Side chain swaps in a minibinder against a halobacterial UspA domain

The binder covers the edge of a beta sheet on its target, a UspA domain-containing protein from Halobacteria, along with a neighboring hydrophobic patch formed by a loop and a helix.

Target sequence: MDLSFDTIVLAIGPADDDRLDQLARVSMQVAKPTGATVVLTHVFTRDEFDEVAAELDYPSATAEDVDVILERHQSVTYLEDRFDDHGVDYDVDGVVGNVSDGIVKTAEKADADRVVISGGSRSPVGKAVFGSNAQNVLINSPCPVTYVRPQSD

Starting binder, 93 residues: NPEYDVPFRLTINLGDMVMEFDSKSLEDLKKALKEVGKVIGNPEYDKRRKEVAEKYRAADSKLERKKIVLEGIALMMEFLGDRVDYIVLPFLN

The predicted pose of the binder on its target:
């Protein structure tokens, strides 16, 4: 059994922009002391991919261009800067498809030791539930999951 | 630079889930433990936790049991509110 961490998947979604520092911190707290590589991942739905590609003036982009589109994404460049500043190795891996399935498959492909995710907005007082994407990742992940709470509104 | 160096970890095993808190301060972990204790002692939490436990015992598939474990975790997070920033969930069977 390998007692070190080699790979951590950090999956970010469009609602995570208000907690990028927290996501980076939680990921680096594991990756820096262990030397693990962070696989920075975002899964685009088809509609989201087409919208972002148009906003970046690359409307001819196809799913084969997903990693190029993701590397131009502001949240991705922000996190890359945080990892660079702290000497943490990372790769960027974009997926077009179902969000939770894409995250789980990325973790399986990378043989990840940990998945880091967050949810959307916090639910106010009432029945507590995970969002459907977070719930599906938690159920199907091939490894332990660090779940970062969304901030209060 | 040690901004991400977090020397203290509190681990709380509640049977169906394991909660972890990381902090630069032992006093912050003592506060976290106290807040978890307040939730466990809350009669409304205890009532709802027992309802989740009954659902777990009545479930007839592994997938349904996993979903009910997540209901229990979400319930604890609901009662903890802003007092917990993240949790680490072990691999669910």
């Amino acid at each position: 059994m390998d007692l070190s961490f080699d790979t951590i998947v950090l999956a970010i979604g469009p609602a995570d922009d208000d907690r990028l520092d927290q996501l980076a911190r939680v990921s680096m707290q594991v990756a820096k002391p262990t030397g693990a590589t962070v696989v920075l991942t975002h899964v685009f739905t088809r509609d989201e991919f087409d919208e972002v590609a148009a906003e970046l003036d690359y409307p001819s982009a196809t799913a084969e261009d997903v990693d190029v589109i993701l590397e131009r994404h502001q949240s991705v460049t922000y996190l890359e800067d945080r990892f660079d500043d702290h000497g943490v190795d990372y790769d960027v891996d974009g997926v077009v498809g179902n969000v939770s399935d894409g995250i789980v498959k990325t973790a399986e492909k990378a043989d990840a030791d940990r998945v880091v995710i967050s949810g959307g907005s916090r639910s106010p007082v009432g029945k507590a539930v995970f969002g459907s994407n977070a719930q599906n990742v938690l159920i199907n992940s091939p490894c332990p999951v660090t779940y970062v709470r969304p901030q209060s509104d | 630079n040690p901004e991400y160096d977090v020397p203290f970890r509190l681990t709380i095993n509640l049977g169906d889930m394991v909660m972890e808190f990381d902090s630069k301060s032992l006093e912050d972990l003592k506060k976290a433990l106290k807040e978890v204790g307040k939730v466990i002692g809350n009669p409304e939490y205890d009532k709802r936790r027992k309802e989740v436990a009954e659902k777990y015992r009545a479930a007839d598939s592994k997938l349904e049991r996993k979903k009910i474990v997540l209901e229990g975790i979400a319930l604890m997070m609901e009662f903890l509110g802003d007092r917990v920033d993240y949790i680490v969930l072990p691999f669910l069977n």

The binder's third strand pairs with the target backbone at V145, Y147 and R149, while its third helix lies across target F130, L138 and I139. All structures and binding effects here are computed estimates that experiments would have to confirm. Every swap is made in the binder, and each design is built on and compared with the best design so far.

The first design makes the swap A74→W in the third helix, and predicted affinity is about the same. Alanine already touches target F130. Tryptophan also reaches target V129 and Y147, but binder I73 loses its contact with F130, so gain and loss may cancel. The starting design stays.

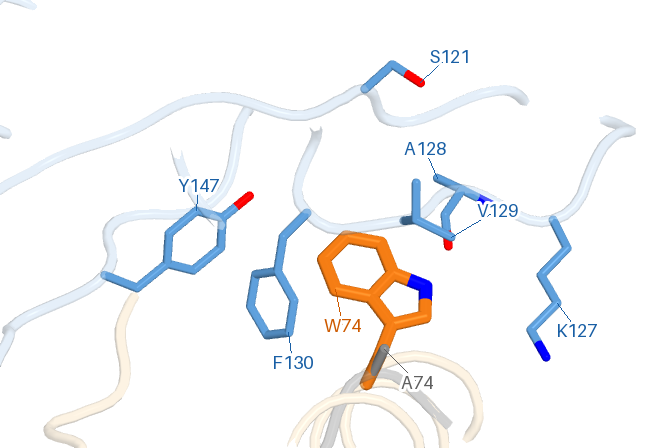
A74→W near target V129, F130 and Y147, with the old side chain gray, the new one orange and target residues blue. Only one of the repeated predictions is pictured each time, with dashes for its possible hydrogen bonds; the text goes by what most predictions agree on, which may be fewer bonds.

The next design combines Y4→Q and G81→Y in loops with L70→T and M77→D in the third helix. It is predicted to bind far more weakly and is dropped. No reliable bound arrangement emerges. L70 and M77 both lay against target F130, so shorter polar replacements may suit that ring poorly, though no swap can be blamed alone.

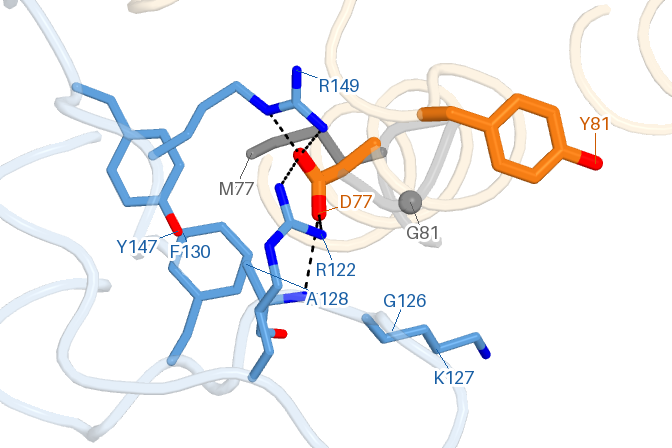
M77→D and G81→Y with target R122, F130, Y147 and R149.

D85→Q, in the third strand, is expected to help. Both residues make the same backbone hydrogen bond with target R149, so the contacts do not explain why the neutral amide is preferred to the acid here. This becomes the best design so far.

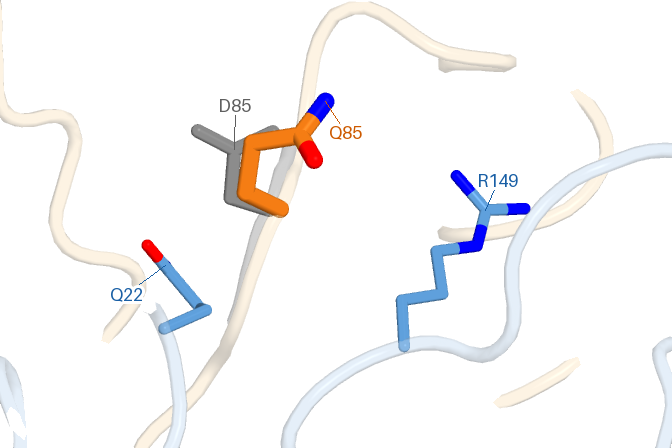
D85→Q with target Q22 and R149.

With E71→L and M77→E in the third helix, predicted affinity is much lower, and neither is kept. The binder cannot be placed with confidence. E71 only grazed target A128, whereas M77 rested on target F130, Y147 and R149, making a charge among those aromatic rings the likelier cause.

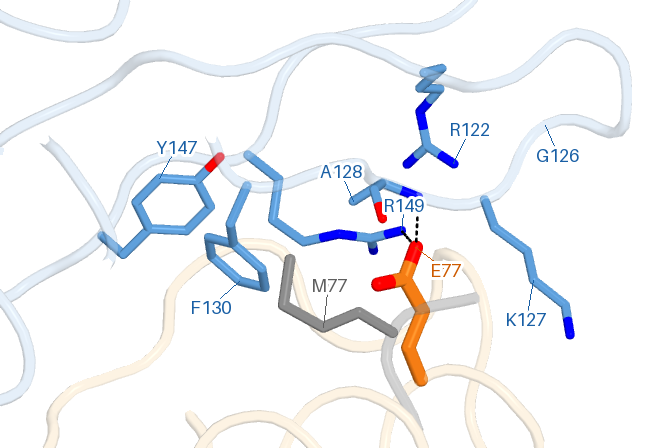
M77→E with target F130, Y147 and R149.

E71→I on its own gives a poorer predicted binder and is discarded. Isoleucine finds no lasting partner where glutamate brushed target A128. Binder V84 gains a backbone hydrogen bond to target R149 while binder I73 leaves target F130, so the cost may be indirect.

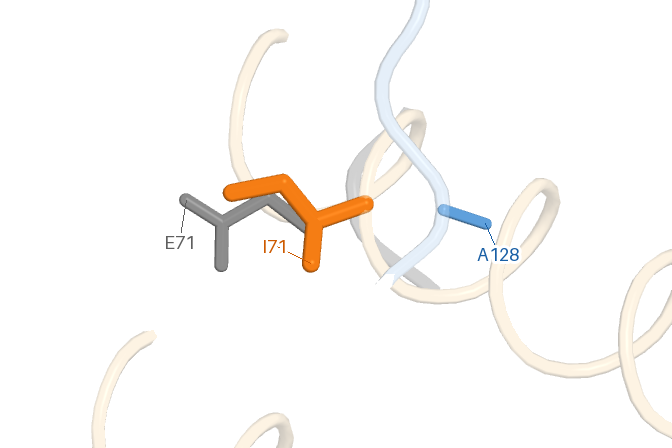
E71→I with target A128.

Another design joins L70→E in the third helix, D82→A in the following loop, and Q85→K and I87→V in the third strand. The set is predicted to be strongly deleterious and is not kept. Without a trustworthy complex, the causes are inferred: E70 brings charge to the hydrophobic patch, and A82 cannot retain the salt bridge with target R122.

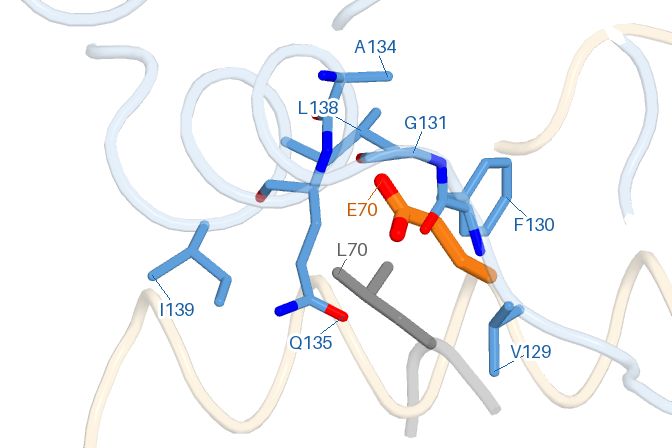
L70→E laid onto the earlier design's pose, with target F130, Q135, L138 and I139.

Together, K67→Q and A74→S in the third helix are expected to hurt. Lysine leaned on target I139, which glutamine only skims. Serine trades alanine's packing against target A128, V129 and F130 for a hydrogen bond to the A128 backbone, and binder M77 loses target Y147. The polar bond may not repay the lost packing, and both swaps are dropped.

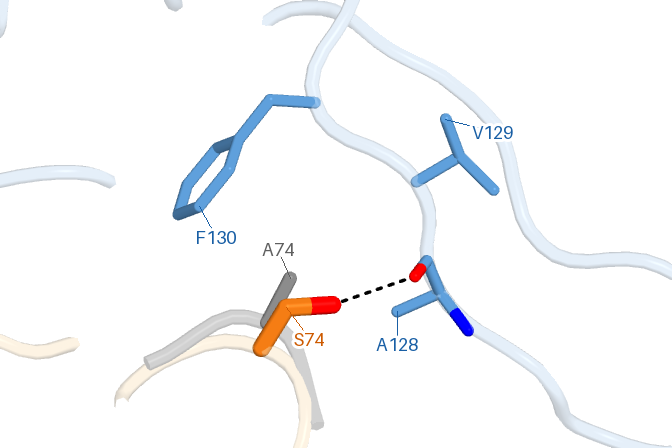
A74→S with target A128, V129 and F130.

The design with K67→H, L70→R, I73→L and E78→Y, all in the third helix, is a far poorer predicted binder and is set aside. Its position on the target is uncertain. Arginine plausibly fits badly where leucine met target F130, L138 and I139, but the other swaps may contribute.

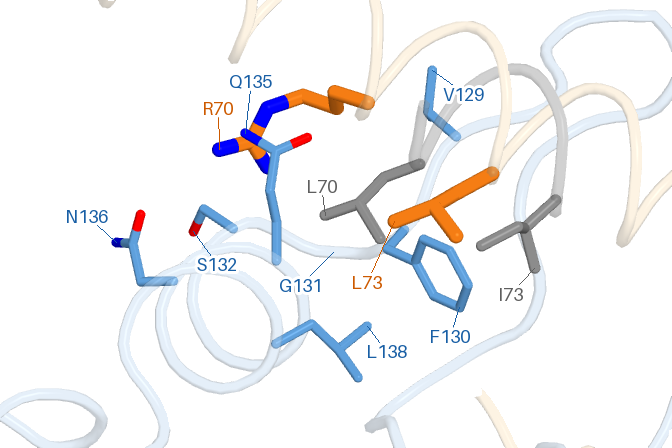
L70→R and I73→L laid onto the earlier design's pose, with target F130, Q135 and L138.

Next come V39→L in the first helix and Q85→D, V88→I and P90→R in the third strand. This design is predicted to bind much more tightly and becomes the best design so far. The restored D85 forms a hydrogen bond with target Q22 and a salt bridge with target R25, in place of the backbone bond to target R149. The larger I88 touches target R114 as well as T146, and R90 settles against target P144, which proline hardly reached. L39 has no stable target contact.

Aspartate lacked those partners in the starting design, so its value probably depends on how the rest of the strand sits. The gain belongs to the swaps as a group.

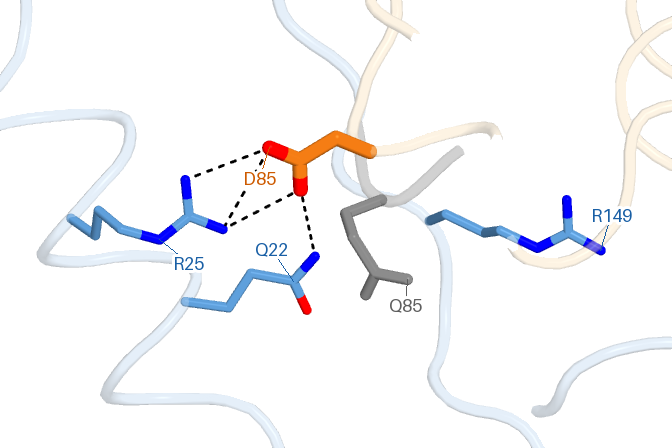
Q85→D with target Q22, R25 and R149.

Predicted affinity is lower after I73→F in the third helix. Isoleucine touched target F130, but phenylalanine holds no consistent contact. Despite new contacts elsewhere, binder M77 also loses F130 and binder D85 loses its salt bridge, suggesting that the bulky ring shifts the interface. I73 stays.

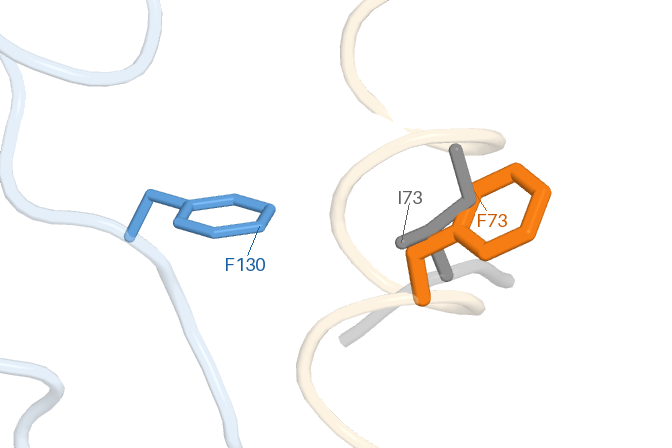
I73→F with target F130.

L70→H, in the same helix, is expected to hurt greatly. Histidine still meets target F130, Q135 and L138, but exchanges I139 for Y147. Binder I73 comes off F130, and binder R48 nears the like charge of target K127. As with threonine, glutamate and arginine, a more polar side chain seems ill suited to this patch, and here the swap is isolated. Leucine is retained.

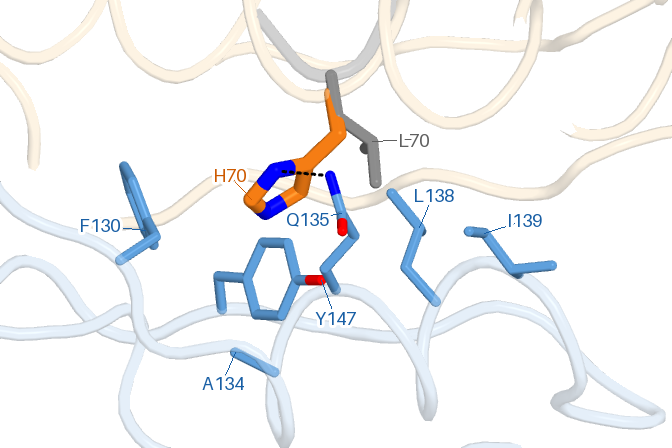
L70→H with target F130, Q135, L138, I139 and Y147.

A design carrying R9→P in the first strand, S61→D in a loop, and I73→V and D85→E at the interface is predicted to bind more weakly and is dropped. V73 still touches target F130, and E85 keeps target Q22 and R25, although binder I87 loses its packing against target Y147. Positions 9 and 61 have no regular target partner. Proline may strain the binder's own sheet, but the contacts leave the cause open.

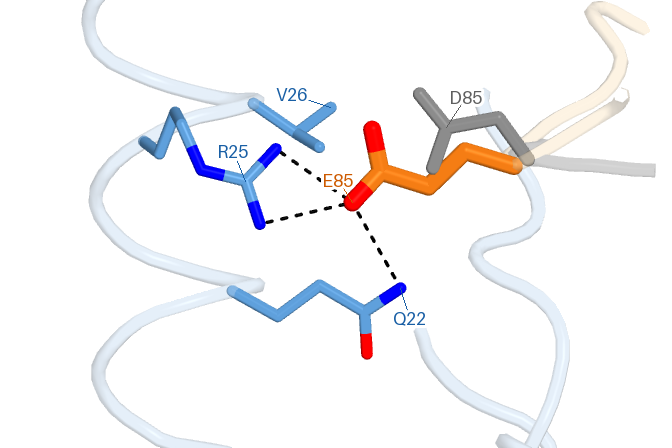
D85→E with target Q22, R25 and V26.

The single swap D85→T makes predicted affinity far lower, with no dependable model of the complex. Threonine cannot form the salt bridge with target R25. Because neutral glutamine was favored earlier, charge is unlikely to be the whole explanation, and threonine's short, branched shape or the altered strand may matter. D85 remains.

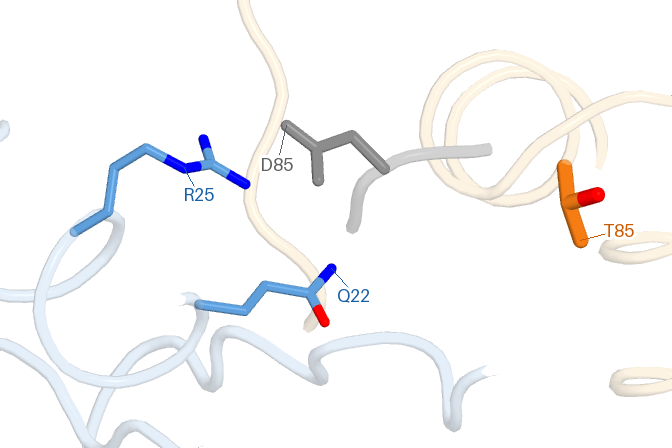
D85→T laid onto the earlier design's pose, with target Q22 and R25.

Pairing E27→D in the first helix with F91→I in the third strand is predicted to be beneficial, and both enter the best design so far. Position 27 has no lasting target contact either way. I91 keeps target I139 but gives up L138, while binder R90 gains a hydrogen bond to the backbone of target S141 and contact with C143. The smaller side chain may let the strand's end settle, though neither swap is tested alone.

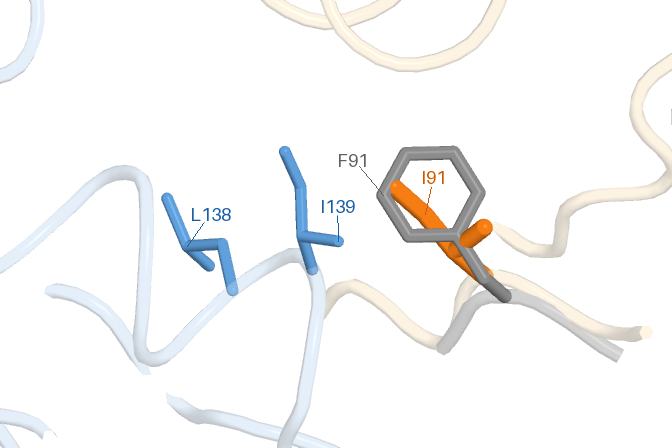
F91→I with target L138 and I139.

The following design has K66→V in the third helix, D82→E in the loop, and D85→A and I88→V in the third strand. It is predicted to bind much more weakly and is discarded. No convincing placement is found. Alanine cannot reproduce aspartate's side chain bonds to target Q22 and R25, a plausible cause, and the other swaps may disturb contacts with target I139, R122 and R114.

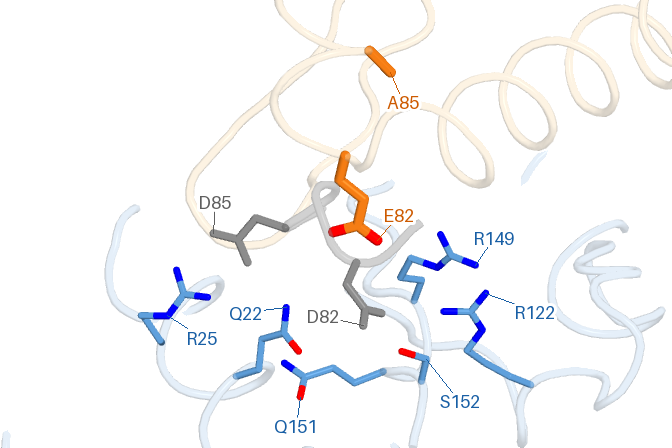
D85→A and D82→E laid onto the earlier design's pose, with target Q22, R25, R122 and S152.

P7→S, in a loop near the start of the binder, is predicted to be neutral. Neither residue engages the target steadily, which fits the lack of effect. Proline stays.

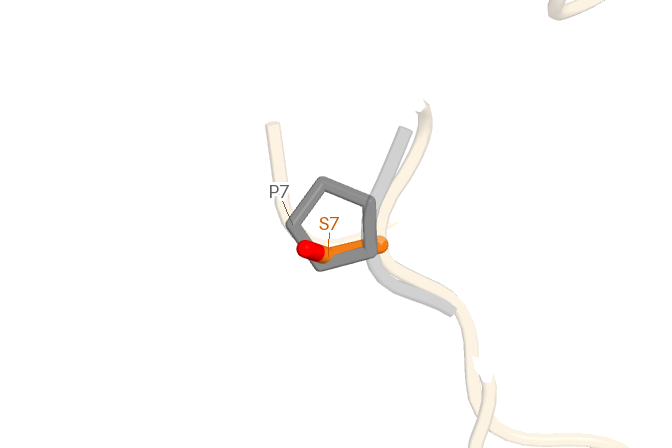
P7→S, with no target residue close enough to be drawn.

Combining M17→F in a loop, M77→L in the third helix, and I88→V and I91→F in the third strand leaves predicted affinity essentially unchanged. L77 still lies against target F130, Y147 and R149, though without the backbone bond to R149. V88 keeps target R114, F91 regains target L138, and F17 has no steady partner. These hydrophobic exchanges appear tolerated together, but they are not carried forward.

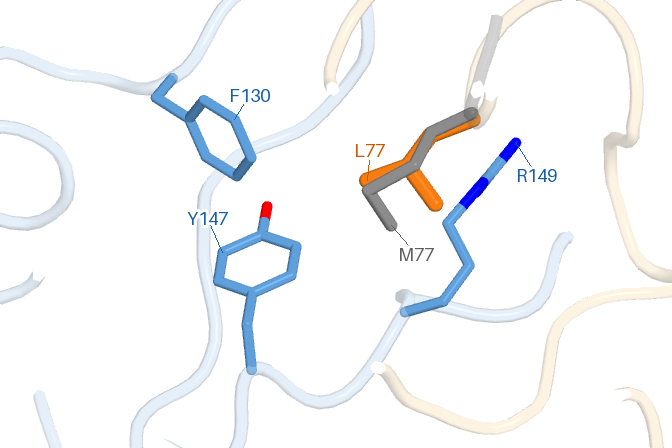
M77→L with target F130, Y147 and R149.

The best design overall carries E27→D, V39→L, V88→I, P90→R and F91→I, with position 85 back at its original aspartate. It is predicted to bind far more tightly than the start, and its interface is modelled with confidence.

Final binder: NPEYDVPFRLTINLGDMVMEFDSKSLDDLKKALKEVGKLIGNPEYDKRRKEVAEKYRAADSKLERKKIVLEGIALMMEFLGDRVDYIILRILN

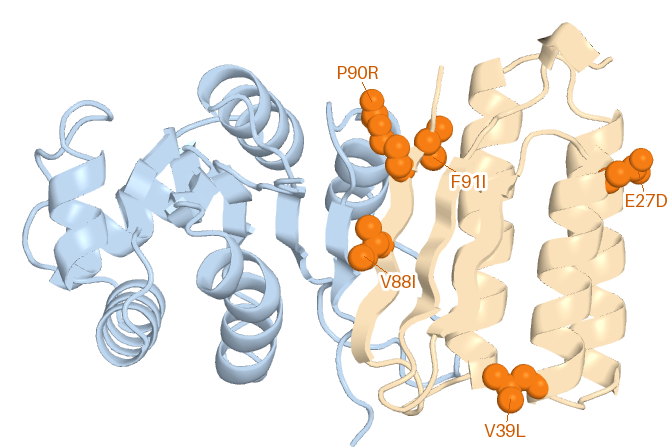
The final complex, with the target pale blue, the binder pale orange and side chains that differ from the start as orange spheres.

Against this target, the predictions favor a helix face of moderately sized hydrophobic side chains over target F130, L138 and I139. Binder L70 has the clearest support, joined by I73, A74 and M77. Tryptophan at 74 is tolerated, as is leucine at 77 in combination. Designs with polar or charged residues at 70, acids at 77 or phenylalanine at 73 all have lower predicted affinity.

The predictions also favor a strand whose I87 and L89 pair with the backbone of target Y147 and V145, with binder Y86 against target V26, T146 and V148. The preferred design adds I88, R90 and I91, although their separate contributions are unresolved. Acidic binder residues meet target arginines, D82 with R122 and D85 with R25. Once D85 makes that salt bridge, the predictions favor keeping it and avoiding threonine, and probably alanine, in its place.